The target is a Pseudomonadota two-component, sigma-54-specific central transcriptional regulator of acidic amino acid uptake, possibly a single domain of it. The binding site is a largely helical surface with an adjoining loop.

Target sequence: MLGVADMPQETGANGGDADNEQTLKERIEQFERAVIAEALNQTGGAVAATADRLHVGKATLYEKMKRYGLSAKGETER

Starting minibinder, 86 residues: SSMSPRDLLREILRLFRRPRSRERSEAILDYSERLFARTGGDPRYTRVIYEVLAALQGGGDAVERAMALIERLLEEVEEEEEEEEE

The two are predicted to dock like this:
Amino acid sequence: MLGVADMPQETGANGGDADNEQTLKERIEQFERAVIAEALNQTGGAVAATADRLHVGKATLYEKMKRYGLSAKGETER
Amino acid sequence: SSMSPRDLLREILRLFRRPRSRERSEAILDYSERLFARTGGDPRYTRVIYEVLAALQGGGDAVERAMALIERLLEEVEEEEEEEEE
């Protein structure tokens, strides 16, 4: 039972470091969503202005917004 | 026990100077979440936090960019404090 926490048996198939990396990745993405949402709030939902403030390309920001389910009130309708 | 936004930025910067590891990434993320909670709405910090997250997801050039932004923001904050004294 020593140090068995995550593993010694069957761990390569069902768990292990790969799953831990996905969990950390998910935490980072969840926080990134919150940061983008706040930046959108600061610009009143204007995607171009948000991209400028974050120094990221508009296409990249738009892709992340769609991935994360964020909407820009003034921009999304167009 | 409560860290100021300046203290949080300094810790994130120090951690980026260490070799990449899961522990480092987790610590940077934790400090970044605290920084975001303490500075909510301030666009200077929000931009820096976004770049820190890109550095956690990207390669070494993203880390260099994030460190430079942190350093610049720290200088701005320190200069503002000096000007108030002068």

Binder helices 2 and 3 form most of the starting interface. Binder L29, S32, E33, F36, I49 and L53 surround target F31, while binder R47 and Y50 reach the region of target L54, H55 and V56. All structures and binding effects described here are computed predictions, not experimental measurements. Each step makes substitutions in the binder and is compared with the baseline, the best design up to that point.

Step 1 makes A54M in helix 3, where the alanine has no consistent target contact. The substitution is predicted to be neutral and is not kept. The methionine packs against target E32, and binder Y50 gains a hydrogen bond to the same residue, but these additions bring no evident advantage.

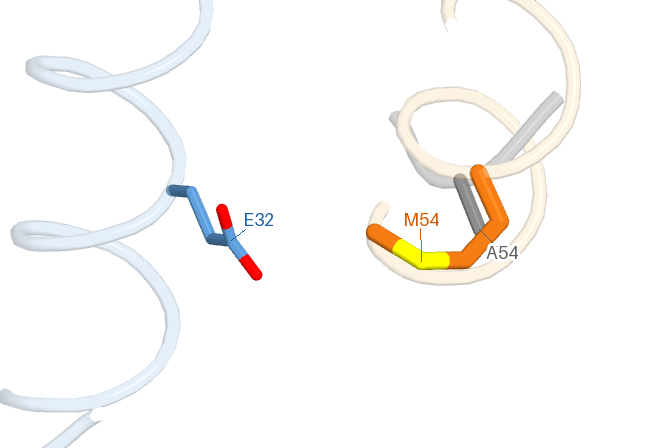
A54M beside target E32, with the old side chain in gray, the new one in orange and the target in blue. These views use one predicted model apiece and draw its polar contacts as dashes; the text counts only contacts that most of the models share.

Step 2, I49H/Q57F, replaces an isoleucine lying against target F31 and a glutamine against target I28. Predicted affinity decreases sharply. The binder adopts a different pose, with H49 on target I28 and F57 on target V35 and L54. A polar histidine may disrupt the hydrophobic cluster around target F31, although the effects of the two substitutions cannot be separated.

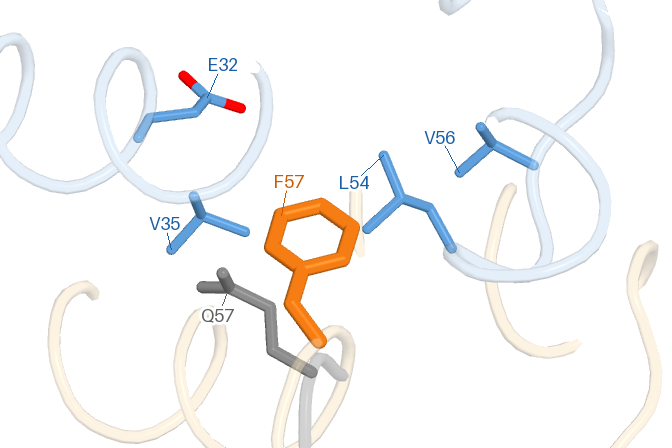
Q57F with target E32, V35, L54 and V56, the old binder superimposed on the new pose.

In step 3, Y50T replaces a tyrosine that spans target E32, V35, I36, L54 and V56. The design ranks level with the baseline, which stays in place. Threonine gives up that packing and forms a hydrogen bond to the backbone of target L54, which may offset the loss of the ring.

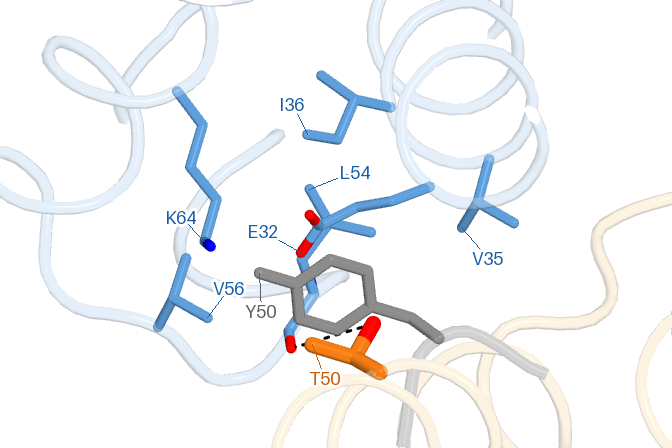
Y50T with target E32, V35, I36, L54, V56 and K64.

Step 4 introduces E33L/R47E. Binder E33 forms a salt bridge with target R27 and touches target F31, while binder R47 rests against target H55 and hydrogen-bonds to it. The pair is predicted to improve binding and becomes the baseline. L33 loses the salt bridge but stays on target F31, and E47 keeps both kinds of contact with target H55. Binder P43 now meets target Q42, and binder T46 meets target A39 and Q42. Leucine plausibly suits an aromatic neighbor better than a carboxylate does, but neither substitution can be credited alone.

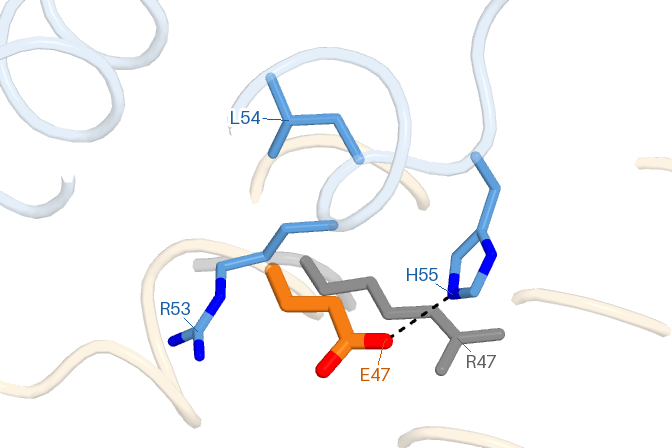
R47E with target R53, L54 and H55.

Step 5 combines T46I/Y50L. The threonine touches target A39 and Q42, hydrogen-bonding to the latter, and the tyrosine covers target E32, V35, I36 and L54. This design ranks worse. I46 contacts target V35, A39 and L54, and L50 contacts target V35, I36 and L54. Among other shifts, binder S32 leaves target F31 and binder F36 leaves target A34, suggesting that the more hydrophobic pair seats helix 2 less well.

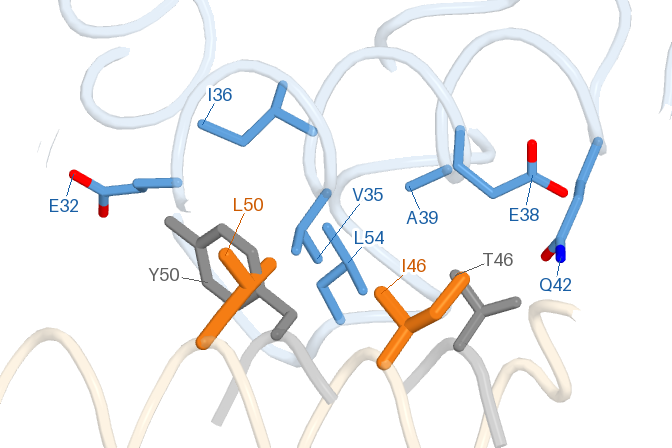
T46I/Y50L with target E32, V35, I36, E38, A39, Q42 and L54.

Step 6 makes E51H in helix 3, where the glutamate only grazes target L54 and H55. Predicted affinity increases, and the substitution joins E33L/R47E in the baseline. H51 hydrogen-bonds to the backbone of target L54. Histidine can donate a hydrogen bond to a carbonyl, as a charged glutamate cannot, which may explain the gain. Binder D30 also gains a salt bridge with target R27, and binder E47 reaches target L54. Binder Y50 shifts from target E32 and V35 toward V56, while binder T46 loses its packing against target Q42.

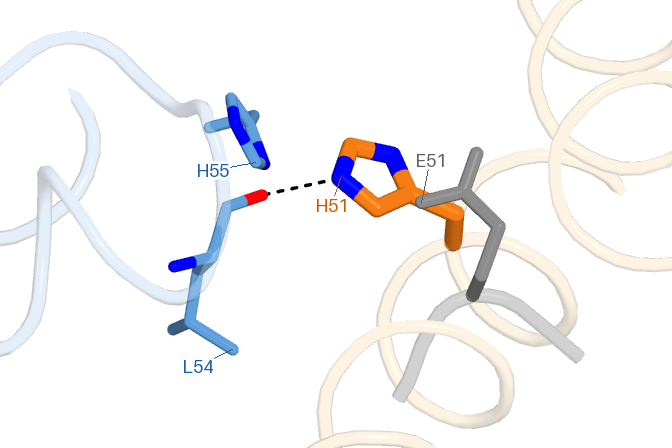
E51H with target L54 and H55.

Step 7 applies T46I alone, removing a threonine that touches target A39 and hydrogen-bonds to target Q42. Predicted binding is essentially unchanged, and the threonine stays. Isoleucine lies against target E38 and A39, so nonpolar contact may compensate for the missing hydrogen bond.

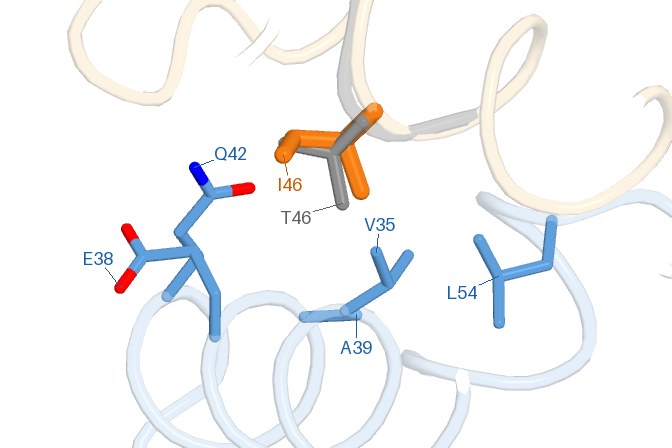
T46I with target V35, E38, A39, Q42 and L54.

Step 8 applies Y50L alone, with the tyrosine now contacting target I36, L54, V56 and K64. The substitution is predicted to be deleterious. Leucine sits on target E32, V35, I36 and L54, while binder S32 loses target F31 and binder T46 loses target A39 and Q42. Size alone is an unlikely explanation, since threonine is tolerated in step 3. The position may favor a hydroxyl-bearing side chain, though the threonine result comes from an earlier baseline.

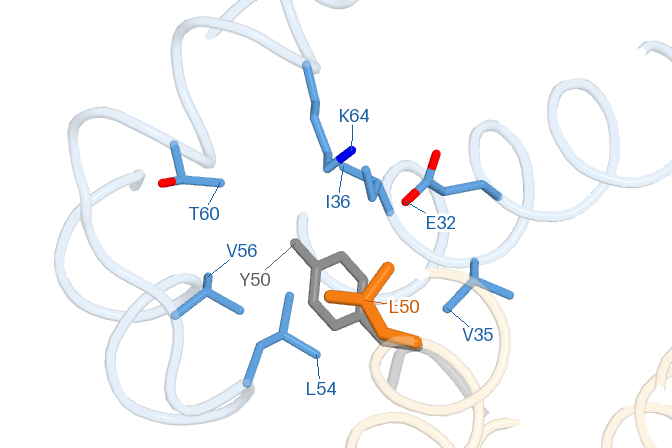
Y50L with target E32, V35, I36, L54, V56, T60 and K64.

In step 9, L29Y enlarges a helix 2 residue that contacts target R27, I28 and F31. The predicted effect is neutral, leaving the baseline as it is. Tyrosine keeps those neighbors and adds target L24, while the salt bridge from binder D30 to target R27 disappears. There appears to be room for a ring here, without a net benefit.

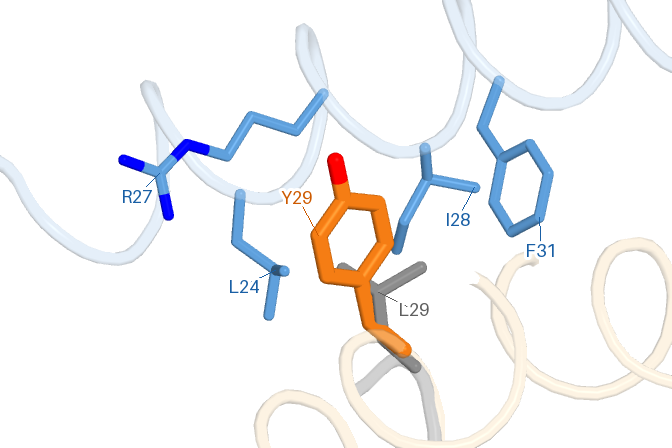
L29Y with target L24, R27, I28 and F31.

Step 10, Y50L/E80T, changes the tyrosine on target I36, L54, V56 and K64 together with a helix 4 glutamate that has no stable target contact. The pair is predicted to impair binding. T80 makes no lasting contact either, L50 packs as in step 8, and binder T46 again loses target A39 and Q42. The resemblance points to Y50L as the likely cause.

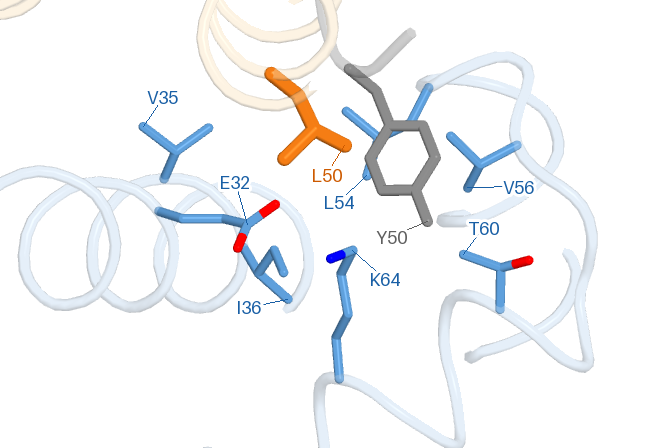
Y50L among target E32, V35, I36, L54, V56, T60 and K64.

Step 11 makes E26Y in helix 2, where the glutamate rests on target L24. The design ranks about the same and is not carried forward. Tyrosine keeps that contact, binder S25 joins it, and binder R65 hydrogen-bonds to the backbone of target H55, while binder D30 loses its salt bridge. Target L24 seems to accept either side chain.

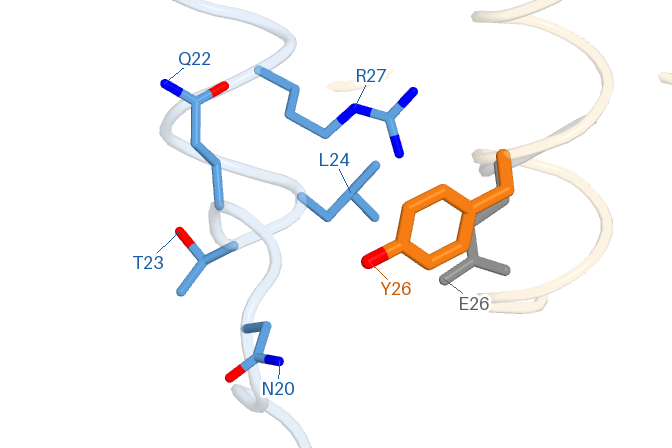
E26Y with target N20, Q22, T23, L24 and R27.

Step 12, E47R, restores the starting arginine in place of a glutamate that touches target L54 and H55 and hydrogen-bonds to the histidine. The reversal is predicted to be neutral, so E47 remains. Arginine keeps the packing and bonds instead to the backbone of target R53. Charge here seems unimportant, which hints that E33L matters more in step 4, although the baseline has since changed.

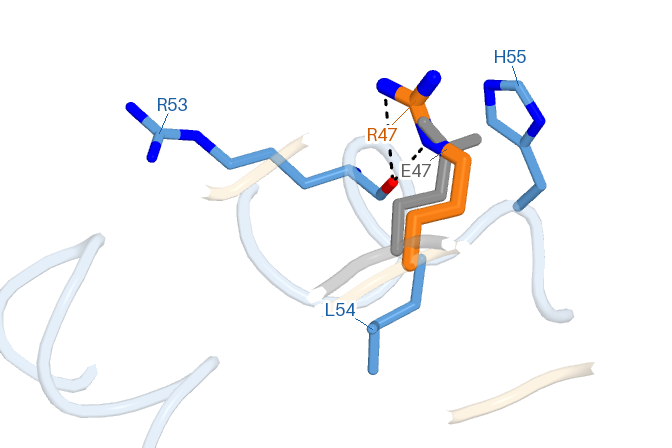
E47R with target R53, L54 and H55.

Step 13, L53V/E83G, alters a leucine lying on target F31 and E32 and a helix 4 glutamate with no persistent target contact. Predicted affinity holds steady, and neither substitution is kept. Valine reaches the same target residues and G83 stays out of the interface, so a shorter hydrophobic side chain appears sufficient at binder position 53.

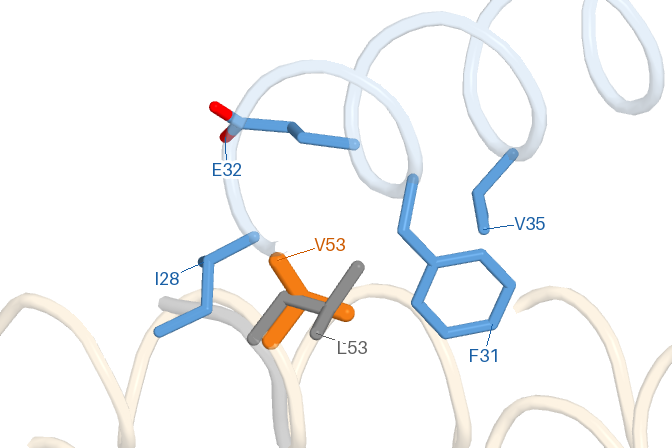
L53V with target I28, F31, E32 and V35.

Step 14 pairs T46I/E47R, replacing the threonine on target A39 and Q42 and the glutamate on target L54 and H55. The design ranks alongside the baseline without displacing it. I46 touches target E38, and R47 behaves as in step 12. Binder P43 gains target R53 and binder H51 bonds to the backbone of target H55, while binder D30 loses its salt bridge. Both substitutions appear as tolerable together as apart.

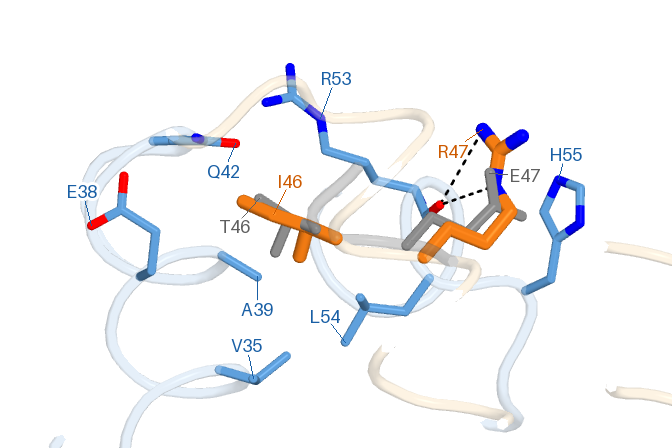
T46I/E47R with target V35, E38, A39, Q42, R53, L54 and H55.

In step 15, E47L puts a nonpolar residue where the glutamate packs against target L54 and H55 and hydrogen-bonds to the latter. Predicted binding neither improves nor declines, and the baseline stands. Leucine preserves the packing, but that hydrogen bond and the binder D30 salt bridge are lost, suggesting that neither is essential.

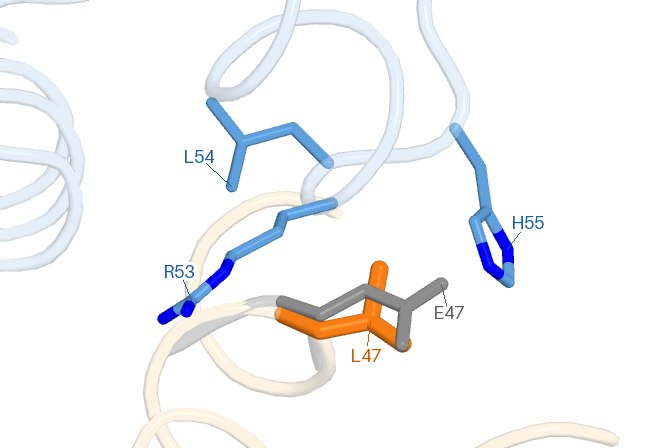
E47L with target R53, L54 and H55.

Step 16 makes R22L in helix 2, where the arginine now lies against target L24. The substitution is predicted to be neutral and is set aside. Leucine contacts target N20, E21 and L24. This edge of the site may be too exposed for extra hydrophobic contact to count.

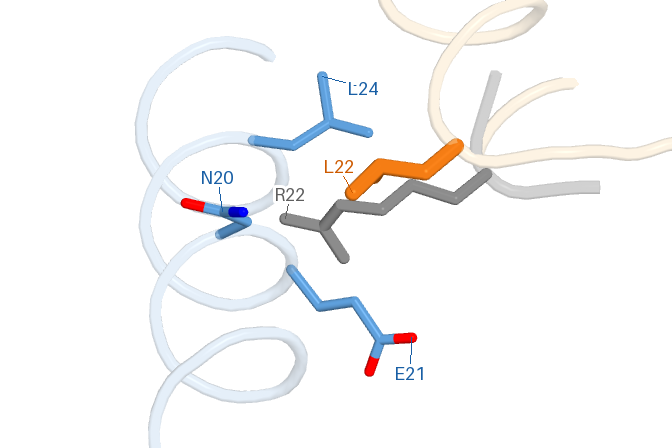
R22L with target N20, E21 and L24.

Step 17, L33Q/E47R, replaces the leucine on target F31 and the glutamate on target L54 and H55. The ranking barely moves, and the baseline is retained. Q33 still touches target F31 and R47 again bonds to the backbone of target R53, while binder D30 and S32 lose target R27 and F31, respectively. Tolerance of glutamine suggests that any benefit at position 33 comes more from removing the negative charge than from leucine itself.

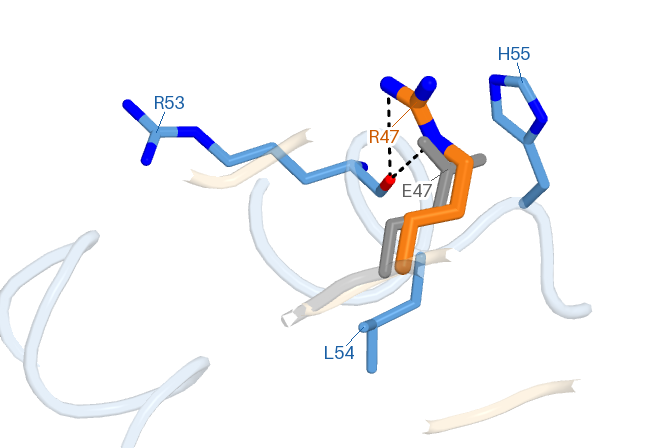
E47R beside target R53, L54 and H55.

Step 18, L53M, exchanges the leucine against target F31 and E32 for a longer, flexible side chain. Predicted affinity is about the same, so leucine stays. Methionine keeps both neighbors, as valine does, which suggests that the exact shape of this hydrophobic residue matters little.

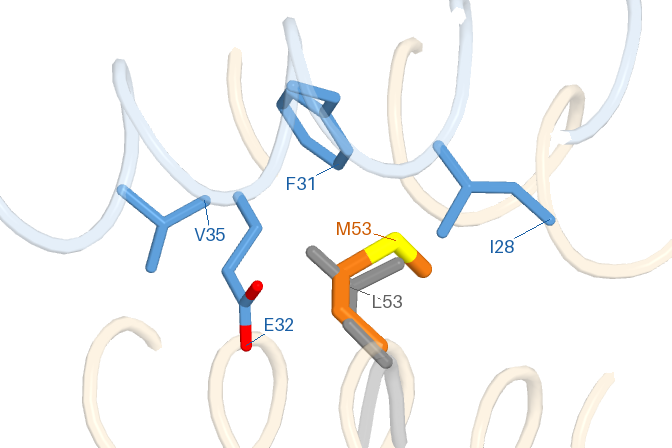
L53M with target I28, F31, E32 and V35.

Step 19 makes L33M at the helix 2 leucine that touches target F31. The change is predicted to be neutral and is not adopted. Methionine maintains that contact, and binder P43 gains target R53. The result fits a position that accepts several uncharged side chains.

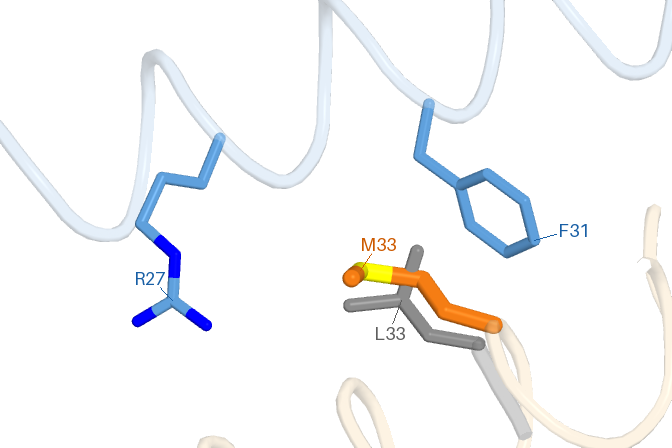
L33M with target R27 and F31.

The best design is the one from step 6. It carries E33L/R47E/E51H, ranks far better than the starting design and has a confidently predicted interface.

Final sequence: SSMSPRDLLREILRLFRRPRSRERSEAILDYSLRLFARTGGDPRYTEVIYHVLAALQGGGDAVERAMALIERLLEEVEEEEEEEEE

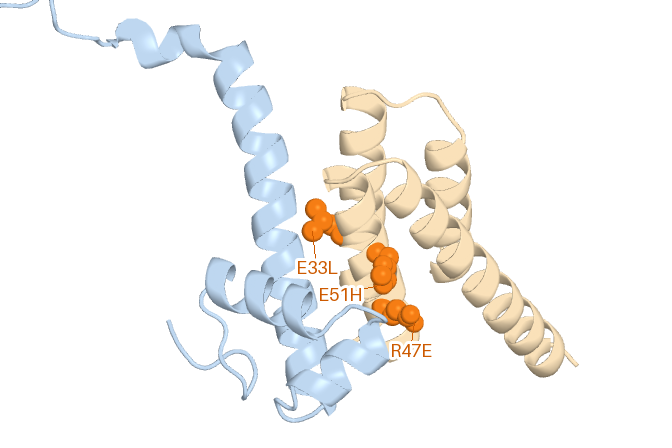
The final complex, with the target in pale blue, the binder in pale orange and the side chains changed by E33L/R47E/E51H as orange spheres.

The predictions favor a binder that covers target I28, F31 and V35 with a mostly hydrophobic face, supplied here by binder L29, L33, F36, I49, L53 and L56. Binder position 33 does well with an uncharged residue, whether leucine, methionine or glutamine. Position 53 accepts leucine, valine or methionine, and position 29 accepts leucine or tyrosine. Binder F36 and L56 are never varied, so their importance is inferred from contacts alone.

Around target L54, the predictions favor histidine at binder position 51, where it can hydrogen-bond to the target backbone, and tyrosine at position 50, with threonine tolerated in the starting design. Binder positions 22, 26, 46, 47 and 54 are permissive for the residues tried, and added contacts there do not by themselves raise predicted affinity. The changes to avoid, on these predictions, are leucine at position 50, the pose-altering I49H/Q57F pair, a return to glutamate at position 51 and, less certainly, a negative charge at position 33 beside target F31.